# Fitting a nanobody to a bacterial DUF4276 protein

The target is a bacterial protein of the DUF4276 family, and the sequence used here may be a single domain of it. The binding site is mostly helical, with a hydrophobic patch among many charged side chains.

Target sequence: MKRELVVLVADADAEAVVGTLLSKRHKSLGIKPMMEGKDFVIHKHPNRDSGVRTGAVDFLRPFQRDFRRALVIFDHKGCGAEGKNPQDLEHKLEQELKRNGWRDRCAVIVIEPELEAWVWASLHHIARVAGLTIEDLQGILAKYPKNNLGKPVEPKEAWREVLRRGGRKPSAKIFGELAEGVSLSKCQDRAFRKLVAVLRSWFPS

Starting nanobody (VHH): QVQLVESGGGLVQAEGSLRLSCLVSGDAKDLFVIGWYRQAPGKQREFVARIIDGTLIDYADSVRGRFTISKDNSKKTLYLQMGSLQPEDTAVYYCRLVDLEDYWGQGTQVTVSS

The two are predicted to dock like this:
């Protein structure tokens, strides 16, 4: 019996987000419930984002017969090809996977600029998780240039300041907490919308 | 704000061909996952074909090799070229666009006579 999904990510933070979305947010995503181990497995590449980008084909080759689908996620920042736009990187790697045994059973998600961009989808949820007031959070955000979605251009730096002010250390657990409670409809980042669309298409409820 | 309108259905004899179109209108920013489903009388709606982000294409086994899905991003139009049609392909064909929300067209009837 083939399992449904193998996921390759760059680090523990992305692992926590994806694992939480699949196992605890299935109703919000509009997908069937999935159990880690039984239905999906998440692997981290030892060389992080650049290792995921350059090594996904080789890394995933032994899983082709045991998994129906493959999902590859890495940050644009740190991937070693930042001069190319995220969608071109996605398409290039998808074609390499297709040519190397995955055919059309795969998808690649490149986060612009990095996973922390998804943190900034809801200020109220961030404030609650970080233990800050909305006023404190807005004061921090005022220091950072914003993109077209109103998010910090440097979302990791802004996020680290939020955690420091709230007296919390960065951890994968915090990313799991964020993913568990965030309003998914408020995250309008292209990469997140692609991820959700792919999951809803592959694993309908 | 997003609307999908199918066209191109009709009556065709077995072994014939049809081309379905799906026009996407409104505020669709991206066509990440767009595809075709069908529903025969008395049966559940079933997957036919889809495109993921323009380059990855998936087909139901029952249509692989006979049907070809494509899209034209400049016209915001999805196509399904159906060849070697059989009576079992008789159904209402629906276009579906998947993003954070799920959008369906009204359907177009395809009837294949023996």
């Amino acid at each position: 019996m083939k399992r449904e999904l193998v996921v390759l990510v760059a680090d523990a933070d992305a692992e926590a987000v994806v694992g939480t979305l699949l196992s605890k947010r299935h109703k919000s995503l509009g997908i069937k419930p999935m159990m880690e181990g039984k239905d999906f497995v998440i692997h981290k590449h030892p060389n992080r984002d650049s290792g995921v980008r350059t090594g996904a084909v080789d890394f995933l080759r032994p899983f082709q017969r045991d998994f129906r689908r493959a999902l590859v996620i890495f940050d644009h920042k740190g991937c070693g090809a930042e001069g190319k736009n995220p969608q071109d990187l996605e398409h290039k790697l998808e074609q390499e996977l297709k040519r190397n045994g995955w055919r059309d059973r795969c998808a690649v998600i490149v986060i612009e600029p990095e996973l922390e961009a998804w943190v900034w989808a809801s200020l109220h949820h961030i404030a609650r998780v970080a233990g800050l007031t909305i006023e404190d959070l807005q004061g921090i955000l005022a220091k950072y240039p914003k993109n077209n979605l109103g998010k910090p251009v440097e979302p990791k730096e802004a996020w680290r300041e939020v955690l420091r002010r709230g007296g919390r250390k960065p951890s994968a657990k915090i990313f799991g907490e964020l993913a568990e409670g965030v309003s998914l409809s408020k995250c309008q980042d292209r990469a997140f919308r692609k991820l959700v669309a792919v999951l809803r298409s592959w694993f309908p409820s | 704000q997003v609307q999908l309108v199918e066209s191109g259905g009709g009556l065709v004899q077995a072994e014939g061909s049809l081309r379905l179109s799906c026009l996407v209108s409104g505020d669709a920013k991206d066509l990440f996952v767009i595809g075709w489903y069908r529903q025969a009388p008395g049966k559940q709606r079933e997957f036919v074909a889809r495109i993921i982000d323009g380059t990855l294409i998936d087909y139901a086994d029952s249509v692989r090799g006979r049907f070809t899905i494509s899209k034209d991003n400049s016209k915001k139009t999805l196509y399904l070229q159906m060849g070697s049609l059989q009576p079992e392909d008789t159904a209402v064909y629906y276009c579906r666009l998947v993003d954070l929300e799920d959008y369906w067209g009204q359907g177009t009837q395809v009837t294949v006579s023996s």

Residues are numbered sequentially along each chain, not by an antibody scheme. The binder's CDR1 and CDR3 loops meet the target around R190 to S201, while CDR2 also reaches Q87 to E94, D104, C106 and R69.

Every structure here, and every gain, loss or tie, is a computational estimate rather than a measurement. Each design is made from the running best and compared with it, beginning with the starting nanobody.

## 1. G54D

Binder G54, in CDR2, has no lasting contact with the target. With aspartate in its place, the design ranks far worse.

D54 only grazes target Q87, while binder R50 loses its hydrogen bond to the target S201 backbone and binder I52 leaves target W202. Glycine may allow a loop shape that aspartate cannot easily adopt.

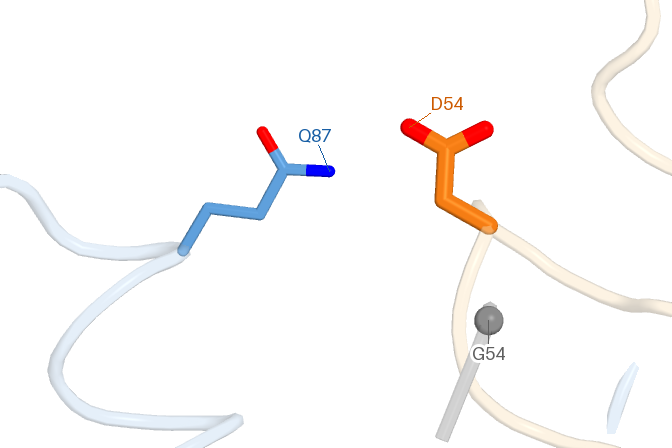
G54D near target Q87, with the old residue in gray, the new side chain in orange and the target's residues in blue. Dashes in these pictures mark polar contacts in a single prediction; a bond that most other predictions lack is treated as absent in the text.

## 2. V98Y

In CDR3, V98 rests against target A197 and R200. Substituting tyrosine is predicted to diminish binding.

Y98 finds no stable partner, the binder shifts, and its V33 loses target A197. The ring is probably too large for the space valine fills.

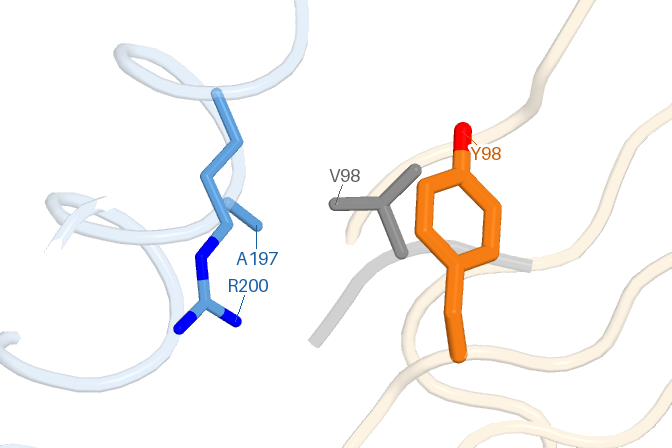
V98Y beside target A197 and R200.

## 3. T55A

This substitution trims binder T55, which only brushes target Q95, K98 and D104. Predicted affinity is essentially unchanged, and threonine stays.

Alanine makes the same glancing contacts, suggesting that the threonine side chain contributes little in this design.

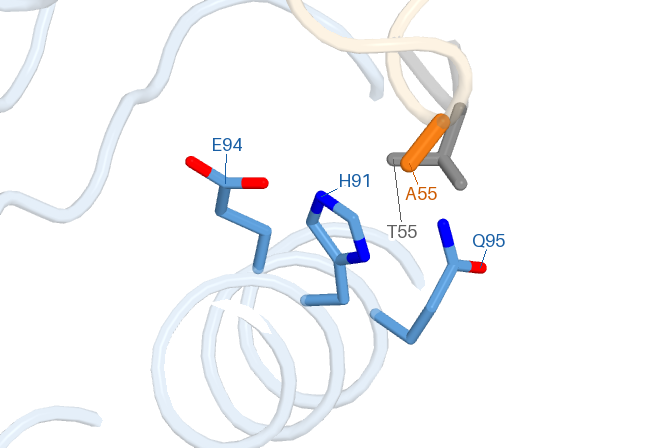
T55A with target H91, E94 and Q95.

## 4. L56F

Binder L56 lies against target E94 and C106. When it becomes phenylalanine, the modelled interaction gets weaker.

The ring keeps target E94 and reaches A107, K194 and V198, but the binder moves and its R50 loses the hydrogen bond to target S201. Accommodating the ring seems to cost more than the new contacts return.

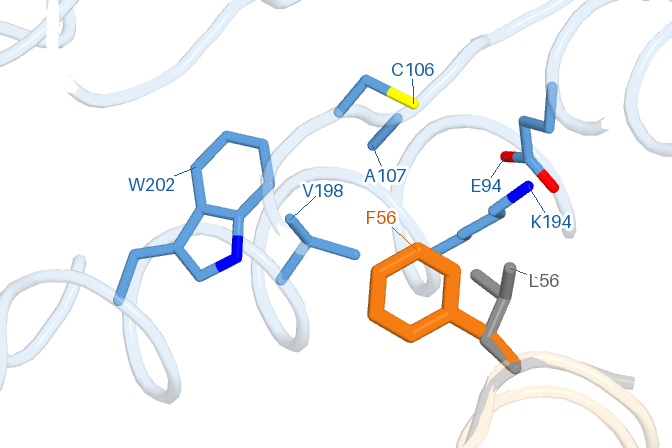
L56F among target E94, C106, A107, K194 and V198, with the old binder laid onto the new pose.

## 5. D30Q and V98K

Binder D30 forms a salt bridge with target R193, and binder V98 touches target A197 and R200. With glutamine and lysine in their places, predicted affinity decreases sharply.

Neither new residue holds a contact, and the binder changes position. Removing an acid and adding a base plausibly suits this arginine-rich helix poorly, though the two effects cannot be separated.

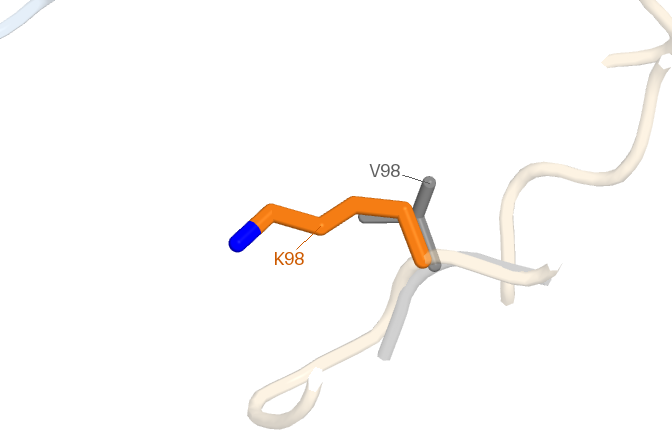
V98K, with the old binder laid onto the new pose and no target residue close enough to draw.

## 6. L56I and D58E

Both substitutions are in CDR2, where L56 contacts target E94 and C106, and D58 pairs with target R69. The design ranks better and becomes the running best.

I56 sits against target E94, D104 and A107. E58 keeps the salt bridge and adds a hydrogen bond to target W202, while binder T55 now meets target H91 and hydrogen-bonds to E94. Glutamate's longer reach, isoleucine's different branching or both may seat the loop more closely.

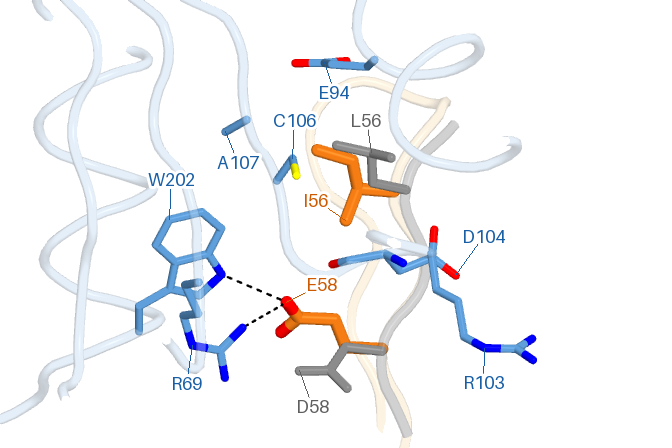
L56I and D58E with target R69, E94, D104, C106, A107 and W202.

## 7. T55R and D102E

In the running best, T55 engages target H91 and E94, and D102 in CDR3 has a salt bridge to target R200. Changing them to arginine and glutamate makes the modelled interaction far weaker.

The binder can no longer be placed reliably, so there are no contacts to interpret. Crowding by the long arginine is one possibility.

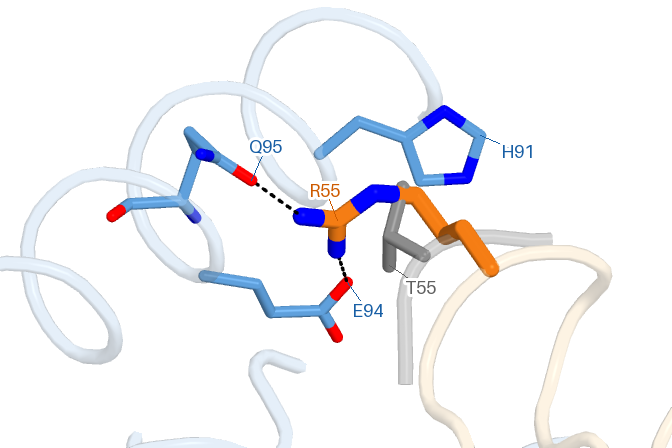
T55R near target H91, E94 and Q95.

## 8. F32W and I57Q

F32, in CDR1, leans on target R190 and R193, while binder I57 hydrogen-bonds to target D104 through its own backbone. The design with tryptophan and glutamine ranks about the same and is not kept.

Q57 preserves the backbone bond, which needs no particular side chain. W32 makes no persistent contact, hinting that the phenylalanine ring was adding little.

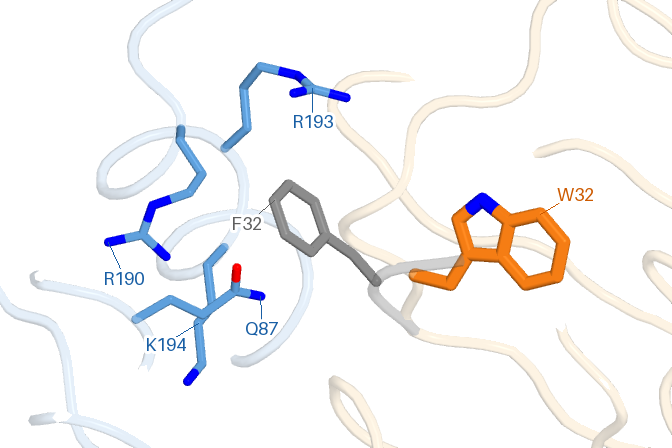
F32W with target Q87, R190, R193 and K194.

## 9. G54D and D102T

Aspartate replaces binder G54, which has no regular partner, and threonine replaces binder D102, which pairs with target R200. Together they are predicted to diminish binding greatly.

D54 just skims target Q87, the salt bridge disappears, and binder D53 loses a backbone hydrogen bond to target H91. G54D was very costly alone, so it may account for much of this.

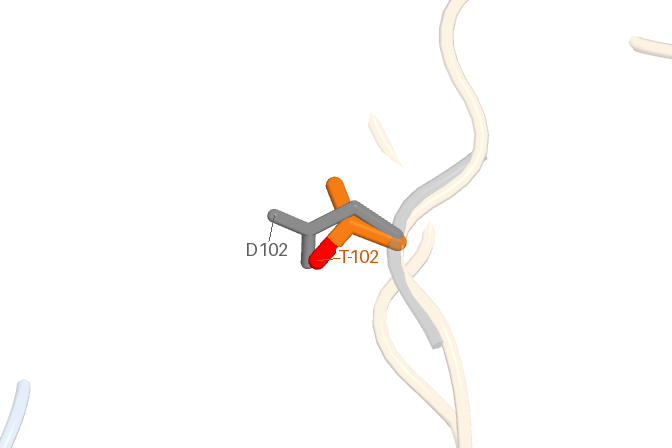
D102T, with the old binder laid onto the new pose and no target residue within drawing range.

## 10. F32L

Binder F32, against target R190 and R193, now becomes leucine. Predicted affinity increases, and the substitution is carried forward.

L32 keeps those neighbours and adds target K194. Binder D53 gains a salt bridge to target R190, and binder L100 a backbone hydrogen bond to target R200. Arginine and lysine have long hydrocarbon stems, and leucine may nestle among them better than either aromatic ring.

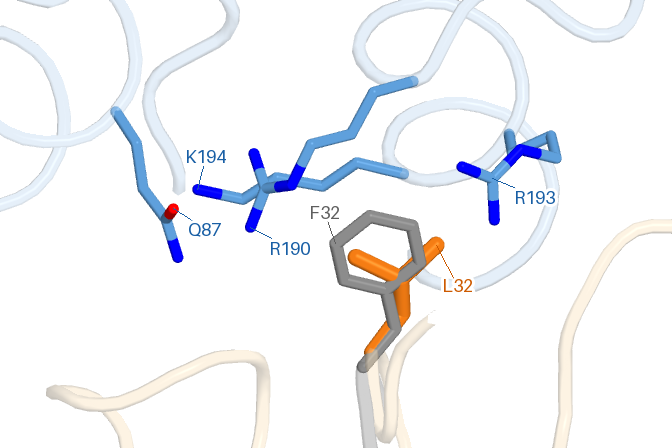
F32L beside target Q87, R190, R193 and K194.

## 11. V33Q and L100E

Binder V33 touches target A197. L100, in CDR3, lies among target S185, F192, R193 and V196. With glutamine and glutamate at these positions, the design ranks far worse.

No dependable bound arrangement emerges. Both substitutions bring polar groups to largely nonpolar surfaces, where shedding water would probably be expensive, and either could be responsible.

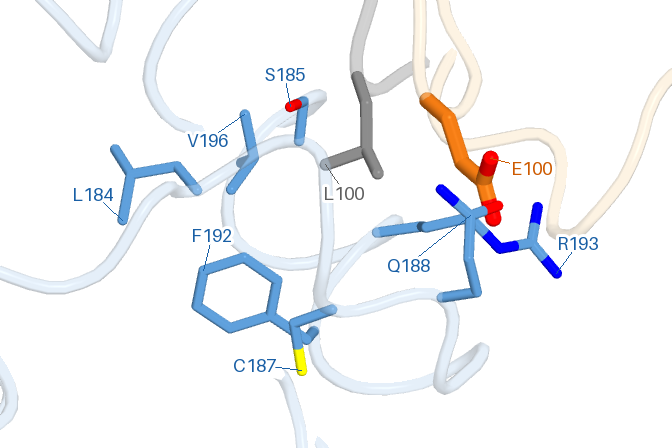
L100E near target S185, F192, R193 and V196, with the variant laid onto the earlier design's pose.

## 12. I56F

Phenylalanine replaces binder I56, which contacts target E94, D104 and A107. The modelled interaction gets much weaker.

F56 touches target E94, K98, D104 and C106, but binder I52 loses target W202. Taken with design 4, this suggests that a ring here finds contacts at the expense of the rest of CDR2.

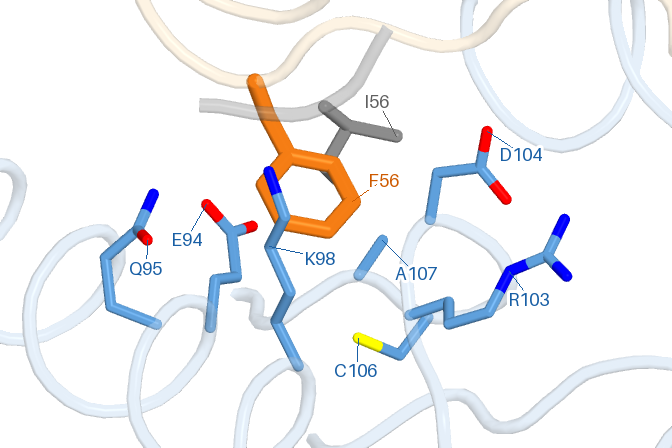
I56F among target E94, K98, D104, C106 and A107.

## 13. L100T

Binder L100, which spans target S185, F192, R193 and V196, is changed alone to threonine. Predicted affinity decreases.

T100 retains only target R193, and its backbone bond to target R200 is gone. Binder I52 also parts from target W202. Threonine appears too short and polar to cover the patch.

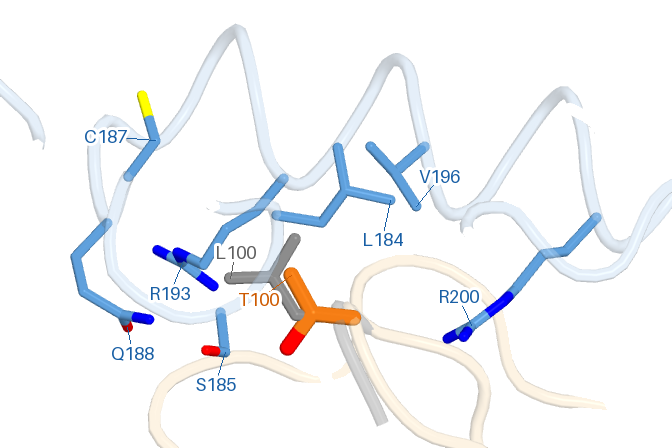
L100T with target S185, R193, V196 and R200.

## 14. T55V and I57V

Binder T55 touches target H91 and hydrogen-bonds to E94, while the backbone of binder I57 holds target D104. Valine at both positions is predicted to boost binding, giving a new running best.

V55 gives up the hydroxyl's hydrogen bond but lies against target H91, E94 and Q95, and its backbone bonds to target K98. V57 keeps its backbone bond, and binder I56 trades target A107 for K98 and C106. A closer fit along this helix is a likely reason, although neither substitution is tested alone.

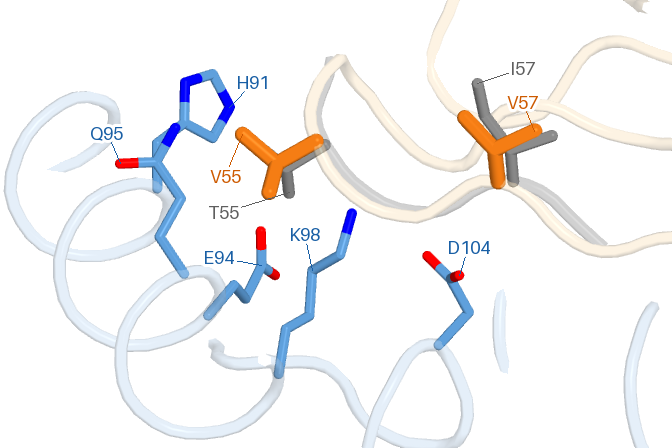
T55V and I57V with target H91, E94, Q95, K98 and D104.

## 15. V55Y and L100V

Binder V55, beside target H91, E94 and Q95, becomes tyrosine, and binder L100, on the patch around target F192 and V196, becomes valine. The result is a large decrease in predicted affinity.

Y55 hydrogen-bonds to target Q95 but loses the backbone bond to K98. V100 no longer reaches target F192 or V196. That echoes design 13 and suggests that length matters at position 100, though tyrosine's bulk may also contribute.

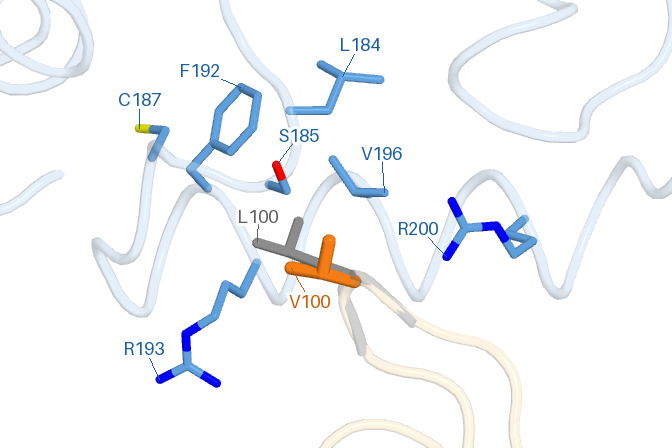
L100V near target S185, F192, R193, V196 and R200.

## 16. V57K and V98T

Lysine replaces binder V57, whose backbone bonds to target D104, and threonine replaces binder V98, next to target A197 and R200. The modelled interaction holds about level, so the running best is unchanged.

Both new residues keep those contacts. Target R200 gains a salt bridge from binder D102 but loses backbone bonds from binder D99 and L100, perhaps an even trade. Threonine's valine-like shape may explain why it is tolerated.

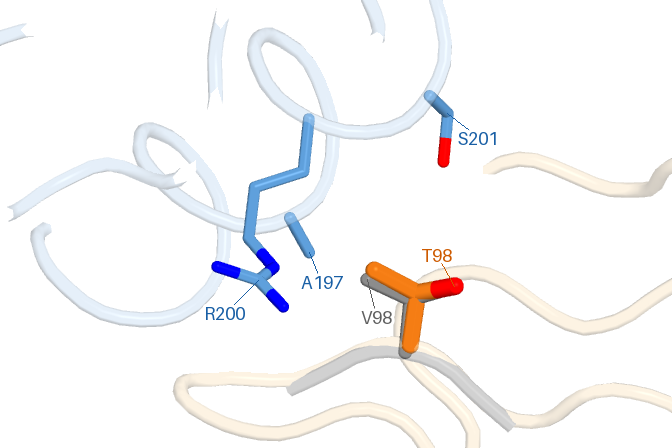
V98T with target A197, R200 and S201.

## 17. V33I and V57T

Binder V33, on target A197, grows to isoleucine, and binder V57, backbone-bonded to target D104, becomes threonine. This design ranks worse and is dropped.

I33 extends to target V198 and S201, and T57 keeps the backbone bond. However, binder V55 loses target Q95 and binder I56 loses target C106. Either substitution could be nudging CDR2 out of its best fit.

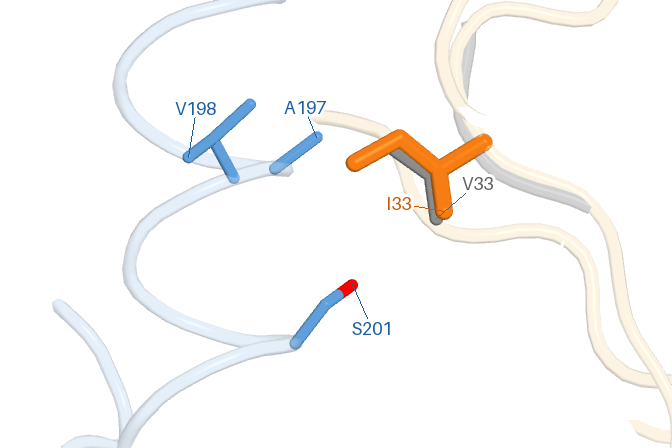
V33I beside target A197, V198 and S201.

## The overall best

Design 14 is the best overall. It carries F32L, T55V, L56I, I57V and D58E, ranks far better than the starting nanobody, and has a confidently predicted interface.

Final sequence: QVQLVESGGGLVQAEGSLRLSCLVSGDAKDLLVIGWYRQAPGKQREFVARIIDGVIVEYADSVRGRFTISKDNSKKTLYLQMGSLQPEDTAVYYCRLVDLEDYWGQGTQVTVSS

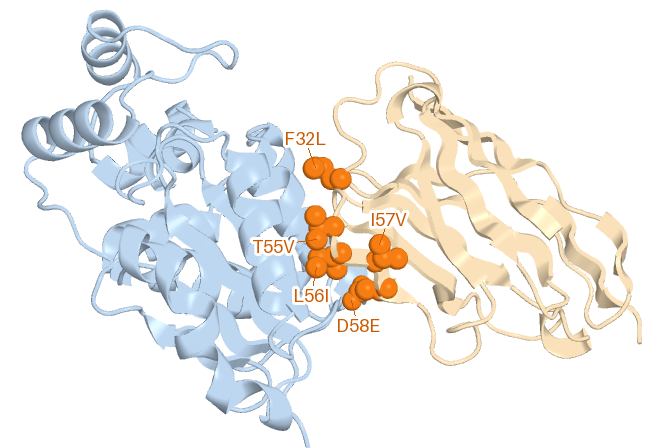
The final complex, with the target in pale blue, the binder in pale orange and side chains that differ from the start as orange spheres.

## What this target wants from a binder

The predictions favor aliphatic side chains of closely matched size. Leucine suits binder position 32, among target R190, R193 and K194, and position 100, where shorter residues miss target F192 and V196. Valine suits binder positions 33 and 98, around target A197. In CDR2, the favored combination has V55 and I56 along the target helix from H91 to K98, with binder I52 against target W202.

Acidic residues complement the site's positive charges. Binder D30 and D99 pair with target R193, binder D53 with target R190 and K194, and binder E58 with target R69. Binder position 57 works through its backbone, keeping its bond to target D104 with every side chain tried.

The predictions argue against aspartate in place of binder G54, aromatic rings at 56 or 98, and short or polar residues at 100. They also favor judging the interface as a whole, since several designs gain contacts at the substituted residue, lose others nearby and rank worse.